A leucine on a surface loop, flanked by a proline and a glycine, is the most distinctive residue of this binding site. It offers a hydrophobic side chain in a stretch otherwise rich in serines and accessible backbone. The target it belongs to is a c-type cytochrome from Sphingobacterium, possibly a single domain of the protein.

Target sequence: MTVLNVSYTNFSKALFETKCSSCHATGRSASGRWTFSGYISVKDNIAKINNAVLVTKSMPLGSSLSAKEIELLDAWIKRNSPEN

The starting design was a helical minibinder of 93 residues: QSRREAERVRRAIIEEIRRILKEGLPESARKAGYPPEVVAQALEFARKMLRLLEEQDLSLEDIKIKIDMLRDSPRKAAKILYPILLARFEAAQ

Folding the sequences together gives this model.
């Protein structure tokens, strides 16, 4: 996938599953702040995600994103975070 | 009251992180002999925690949640950092 066709299905799902779900999935330490449970929960919380990961860069805690992952996440959010 | 407690805890954790970044992991963690790449990653996670604590006005509960996120991480480097910061959290209360 590219910055022109990046979607939840082809990129962001795997990113959130590997970088965010250990803390944000149901029953984990940060699920009370927002819960990762699939596309709808991510979409509902996209502003929090953008701010924490791309603006303040305070997240993820306990893992890291590569430069390419940051580029694709930013592009996906700027494309209004399409599912497909 | 609880605001003063959160501020005291926040400052204690910031001070510990700054010490870690300047001097390295405390003696107890250094004795374990972790690979340099794991130590470097722990310092990276400490820098992220420092930024978060310096930039956000967190409640005591929020600070604890951020520390517990290190416990929940699958990364060994985060699990190394967790007990160090938890000890400061508890001591400063």
């Amino acid at each position: 996938m590219t910055v022109l066709n990046v979607s939840y299905t082809n990129f962001s799902k795997a990113l959130f599953e590997t970088k965010c779900s250990s803390c944000h999935a149901t029953g984990r330490s940060a699920s009370g702040r927002w819960t990762f449970s699939g596309y709808i929960s991510v979409k509902d919380n996209i502003a929090k995600i953008n701010n924490a990961v791309l603006v303040t860069k305070s997240m993820p805690l306990g893992s890291s994103l590569s430069a390419k992952e940051i580029e694709l996440l930013d592009a996906w959010i700027k494309r209004n975070s399409p599912e497909n | 009251q609880s605001r003063r407690e959160a501020e005291r805890v926040r400052r204690a954790i910031i001070e510990e992180i700054r010490r870690i970044l300047k001097e390295g992991l405390p003696e107890s963690a250094r004795k374990a002999g972790y690979p340099p790449e794991v130590v470097a990653q722990a310092l990276e996670f400490a820098r992220k925690m420092l930024r978060l604590l310096e930039e956000q006005d967190l409640s005591l509960e929020d600070i604890k949640i951020k520390i517990d996120m290190l416990r929940d991480s699958p990364r060994k480097a985060a699990k190394i950092l967790y007990p160090i910061l938890l000890a400061r959290f508890e001591a400063a209360q």

That leucine is the target's L61, in a loop running from K57 to S64. A second patch of the target includes C23, S29, A30 and R33. The binder faced these surfaces mainly with its third and fourth helices, and every substitution below was made in the binder. All structures and binding outcomes here came from computation, and none was measured in an experiment.

## Round 1: K66L+R75S

Predicted affinity rose with K66L+R75S. On the binder's fourth helix, K66 had rested against the target's M59 and L61, whereas leucine only grazed these residues and the target's R33. In the following loop, binder R75 had sat near the target's K19, a pairing of like charges; serine ended that and lightly touched the target's G62.

Elsewhere, binder F45, I65 and M69 gained contacts with target L61, R33 and H24, respectively, while binder D72 left target C23. Less positive charge near a target lysine and arginine may have helped, though neither substitution could be credited alone. Both were carried forward.

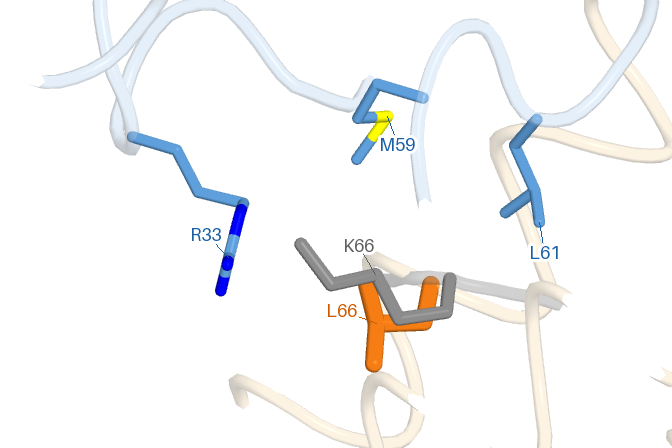
K66L beside target R33, M59 and L61, with the old side chain in gray, the new one in orange and target residues in blue. Each close-up shows one of several predicted models, with close polar atoms joined by dashes; the text counts only contacts that most of the models share.

## Round 2: K48F+R51S

The pair K48F+R51S was predicted to diminish binding. Both positions lie on the binder's third helix. K48 had hydrogen-bonded to the backbone of target P60 and S63, and R51 to that of target K57. Long, positively charged side chains suit such roles because they can reach backbone carbonyl oxygens. Phenylalanine has no side-chain donor and serine has little reach, which might explain the decline, but the variant could not be placed reliably on the target. It was set aside.

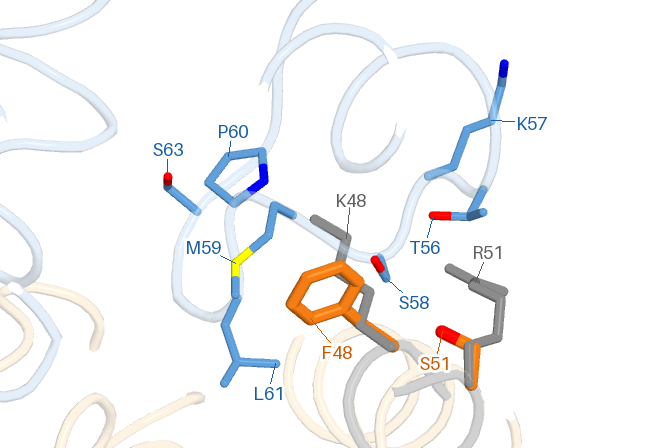
K48F+R51S, laid onto the earlier design's pose, with the target loop including K57, P60, L61 and S63.

## Round 3: F45T

With F45T, the modelled interface improved greatly. The phenylalanine, on the binder's third helix, had lain across the target's L61, G62 and S63. Threonine still packed against L61 and G62 and added a hydrogen bond to the G62 backbone. Binder Q41 and S75 also engaged that glycine as binder S73 let go of it, and binder D72 returned to target C23.

Glycine has no side chain to shield its backbone, so a small residue with both a methyl and a hydroxyl probably suited this spot better than a broad ring. This variant became the best design so far.

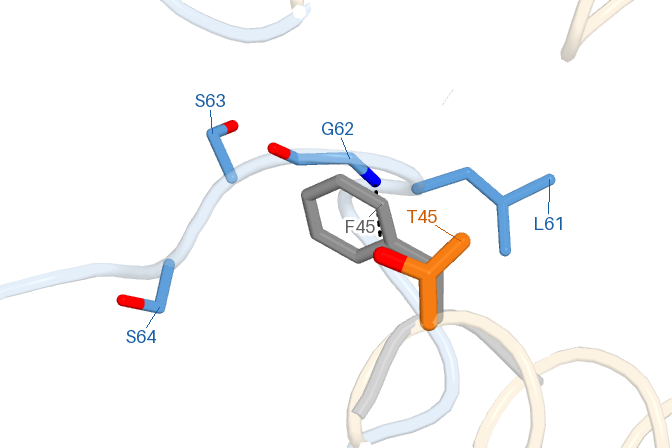
F45T next to target L61, G62, S63 and S64.

## Round 4: R51K

R51K left predicted affinity essentially unchanged. In the best design so far, the binder's arginine hydrogen-bonded to the backbone of target T56 and K57, and lysine kept only the bond to T56. Another long, positive donor apparently served about as well at this edge of the site. With nothing gained, R51 stayed.

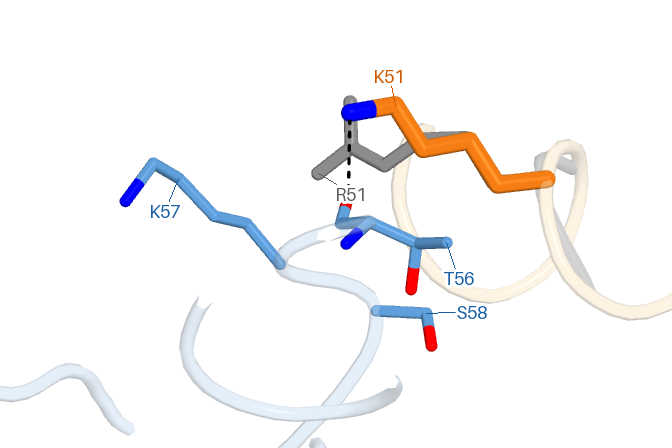
R51K near target T56, K57 and S58.

## Round 5: Q56P+L58Q+A87K

The variant carrying Q56P+L58Q+A87K was expected to be a stronger binder. Binder positions 56 and 58 lie in the loop between the third and fourth helices, and position 87 is on the fifth helix. None made a lasting contact with the target before or after, so the contacts did not explain the gain. Proline can stiffen a loop and polar residues suit exposed surfaces, but these were only possible reasons. All three substitutions joined the best design so far.

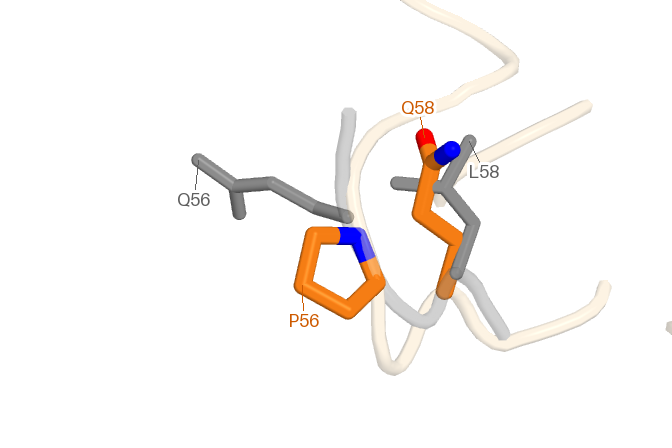
Q56P and L58Q in the binder, with no target residue close enough to be drawn.

## Round 6: L70P

Introducing L70P made the modelled interface deteriorate. The binder's L70 had packed against the target's L61 from the fourth helix, and proline hardly reached it. Some contacts formed elsewhere, including a backbone hydrogen bond between binder D72 and target S22, but binder T45 lost its packing on target G62 and binder M69 lost target H24.

The likely cost was the loss of a well-fitting leucine, perhaps compounded by proline's tendency to distort helices. L70 was retained.

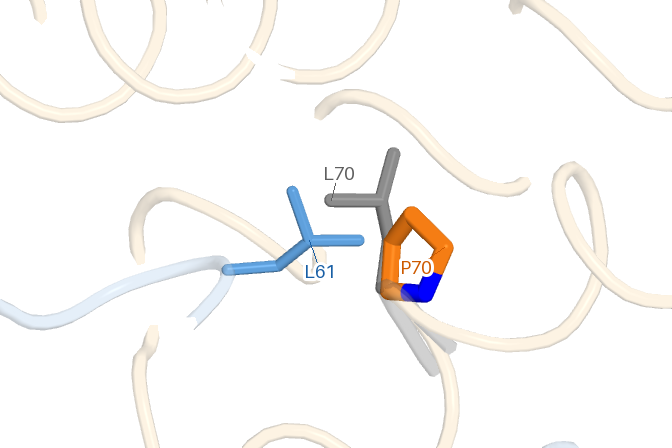
L70P opposite target L61.

## Round 7: K48I+S73Y

Predicted affinity fell sharply with K48I+S73Y. Binder K48 had been bonding to the backbone of target P60 and S63, and binder S73, just past the fourth helix, to that of target L61. Isoleucine cannot replace the lysine's amino group, and tyrosine needs much more room than serine. Either could have unsettled the fit around the target loop, but no dependable pose emerged to tell them apart. Neither was kept.

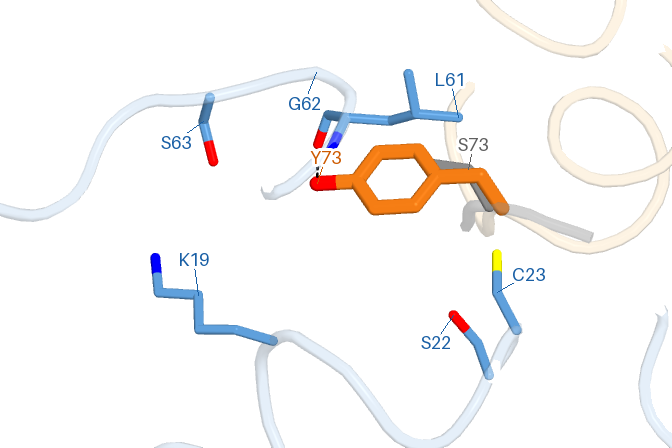
S73Y with nearby target residues including K19, C23, L61 and G62.

## Round 8: Q41D+K48H+D72L

Q41D+K48H+D72L was predicted to diminish binding severely. Binder Q41 had hydrogen-bonded to the backbone of target G62, and K48 had held the same loop. On the fourth helix, binder D72 had formed a salt bridge with target R28 and hydrogen bonds with both the side chain and backbone of target S29.

Aspartate is shorter than glutamine and normally donates no side-chain hydrogen bond, histidine lacks lysine's reach, and leucine has no charge. Several polar anchors were therefore at risk together. The variant's placement was uncertain, the blame could not be divided, and it was dropped.

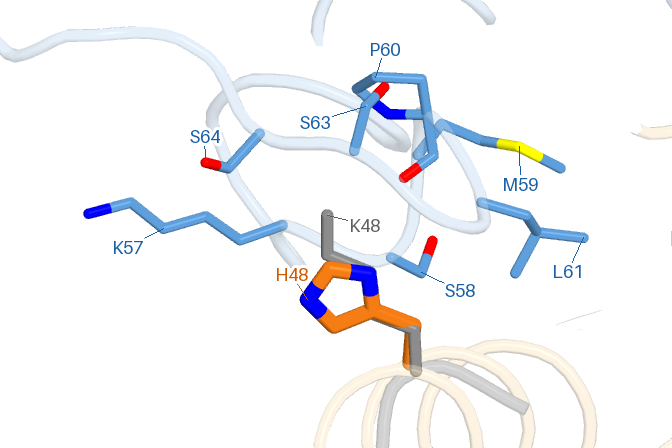
K48H beside the target loop, including S58, P60, L61 and S63.

## Round 9: K48R+R51H+I65L

After K48R+R51H+I65L, the design was expected to be a much weaker binder. Arginine at binder position 48 preserved the bonds to the backbone of target P60 and S63 and added one to target K57. Histidine at position 51 gave up its predecessor's bond to K57 and leaned on target T56 and S58. On the fourth helix, leucine touched target A30 and R33 just as I65 had, while binder M69 lost target H24.

These modest shifts did not account for so large a fall, a reminder that similar contacts need not mean an equally good fit. The best design so far stood.

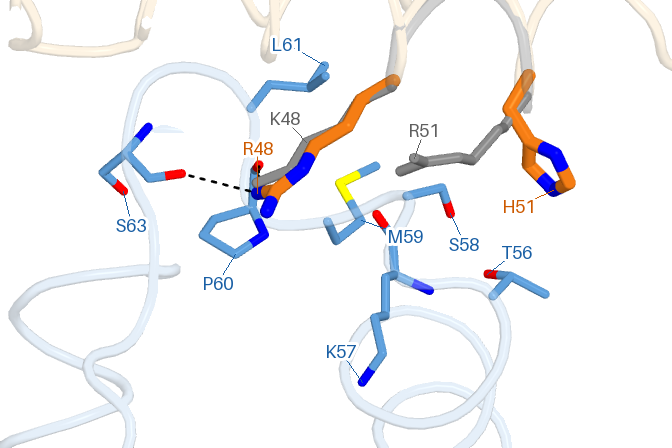
K48R and R51H along the target loop, including T56, K57, S58, P60 and S63.

## Round 10: L66Q+D72L+S75P

The modelled interface deteriorated markedly under L66Q+D72L+S75P. Binder L66 had only brushed the target, but D72 had engaged target R28 and S29, and S75 had hydrogen-bonded to the backbone of target G62. Leucine and proline cannot offer those polar interactions, although without a trustworthy pose this remained an inference. D72L had now appeared in two strongly unfavorable combinations, which cast suspicion on it without isolating it. The variant was discarded.

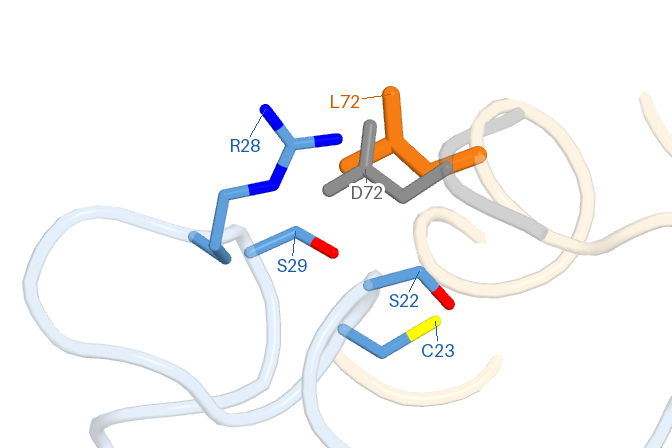
D72L facing target S22, C23, R28 and S29.

## Round 11: L52F

L52F lowered predicted affinity. From the binder's third helix, leucine had nestled against the target's S58, M59 and L61. Phenylalanine kept M59 but traded the others for target R33. Binder D62 gained a salt bridge with R33, yet binder L70 and S73 both lost hold of target L61. The larger ring seemed to disturb the fit around that leucine by more than the new charge pair could repay, and L52 remained.

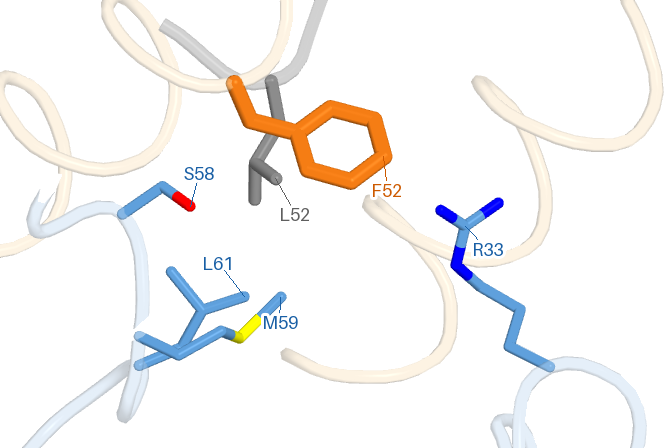
L52F among target R33, S58, M59 and L61.

## Round 12: L70Y

For L70Y, predicted affinity fell. Tyrosine still packed against the target's L61, as the binder's leucine had, but binder S73 lost its hydrogen bond to the L61 backbone. Taken with the proline variant, this suggested that position 70 needed something close to leucine's size and shape, and that simply touching L61 was not enough. The tyrosine was not adopted.

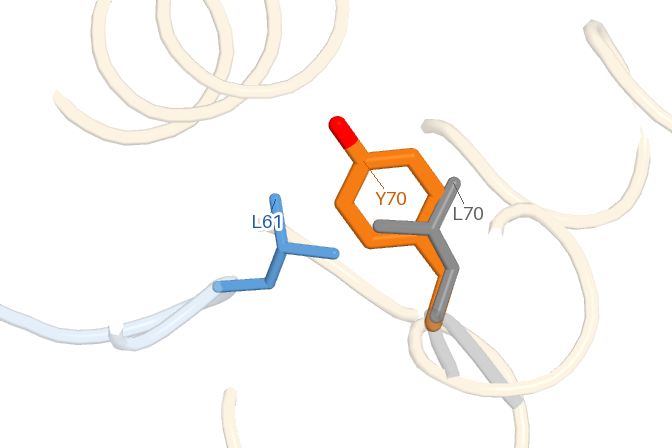
L70Y against target L61.

## Round 13: K48Y

On its own, K48Y was predicted to diminish binding greatly. Tyrosine lay against the target's K57, S58 and M59 but made neither of the lysine's bonds to the backbone of target P60 and S63. Binder T45 also lost its bond to target G62, while binder D62 gained a backbone hydrogen bond with target R33. Extra packing evidently made a poor exchange for the polar grip on the loop, so K48 stayed.

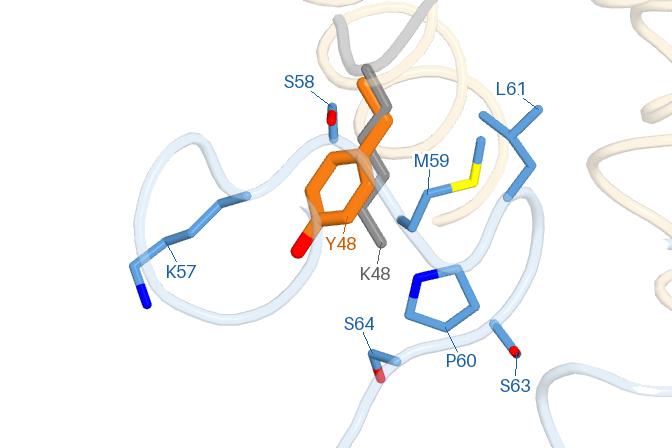
K48Y alongside target K57, S58, M59, P60 and S63.

## Round 14: K48F

K48F, this time without a partner substitution, gave a design expected to be a far weaker binder. The ring covered the target from K57 to P60, but the bonds to target P60 and S63 disappeared. As with tyrosine, binder T45 lost its bond to target G62 and binder D62 picked up target R33; binder M69 also left target H24. Two aromatic residues behaving so similarly supported the inference that the lysine's hydrogen bonds helped position the loop. Lysine was again kept.

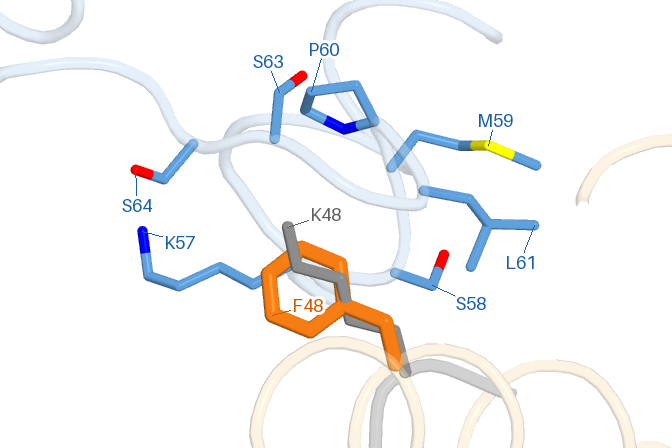
K48F with target K57, S58, M59, P60 and S63.

## Round 15: Q58H+K87A

With Q58H+K87A, the modelled interface held about level. Neither binder position, in the connecting loop or on the fifth helix, touched the target consistently in either form. Since restoring A87 alongside a new residue at 58 cost little, the gain in round 5 may have owed more to P56 or to the removal of L58, though neither was tested alone. Q58 and K87 were left in place.

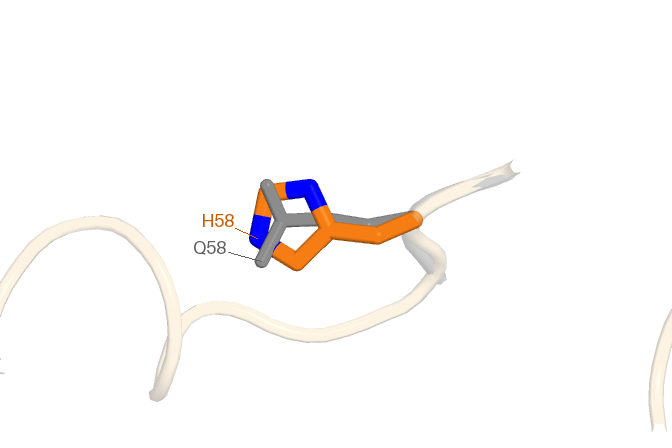
Q58H in the binder, with no target residue near enough to be shown.

## Round 16: R51H+L66D+S73L

The combination R51H+L66D+S73L was predicted to diminish binding. Binder H51 again exchanged a bond to the target's K57 backbone for packing on target T56 and S58. Where binder L66 had made only glancing contact, aspartate formed a salt bridge with target R33, as did binder D62. Binder L73 packed against target C23, L61 and G62 but lacked the serine's bond to the L61 backbone.

Binder T45 also lost its bond to target G62, and binder L52 and M69 lost target L61 and H24, respectively. The new charge pairs apparently could not offset a looser hold on the loop, though no single substitution could be blamed. None was carried forward.

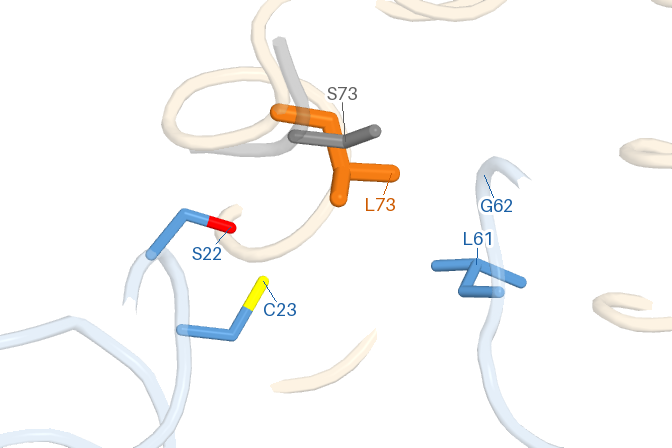
S73L near target S22, C23, L61 and G62.

## What the predictions favored

The best design overall was the one from round 5, carrying F45T+Q56P+L58Q+K66L+R75S+A87K. It was expected to be a much stronger binder than the starting design, and its interface was modelled with confidence.

Final sequence: QSRREAERVRRAIIEEIRRILKEGLPESARKAGYPPEVVAQALETARKMLRLLEEPDQSLEDIKILIDMLRDSPSKAAKILYPILLKRFEAAQ

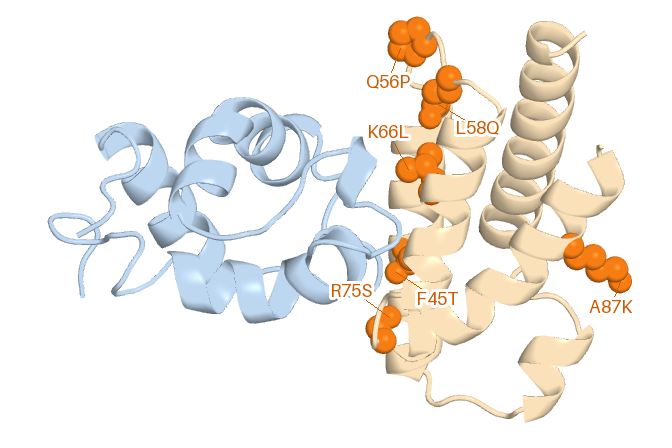
The whole final complex, with the target in pale blue, the binder in pale orange and side chains that differ from the start as orange spheres.

The predictions favored a snug, nonaromatic pocket around the target's L61, built from binder M49, L52, M69 and L70. Leucine did better than phenylalanine at 52, and better than proline or tyrosine at 70. Binder M69 and I65 extended the packing to the target's second patch, around A30.

Around that pocket, they favored polar side chains able to bond to the target loop's backbone. The clearest cases were a small threonine at binder position 45, for target G62, and lysine at 48, for target P60 and S63. Arginine or lysine served at 51. Binder Q41, S73 and S75 completed this network, and binder D72 paired with target R28 and S29, although none of these four was tested alone.

The changes to avoid, on these predictions, were aromatic rings at binder positions 45, 48, 52 and 70, proline at 70 and, less certainly, positive charge at 66 and 75 or loss of the acid at 72. New salt bridges to the target's R33 did not rescue designs that loosened their hold on L61 and the backbone around it.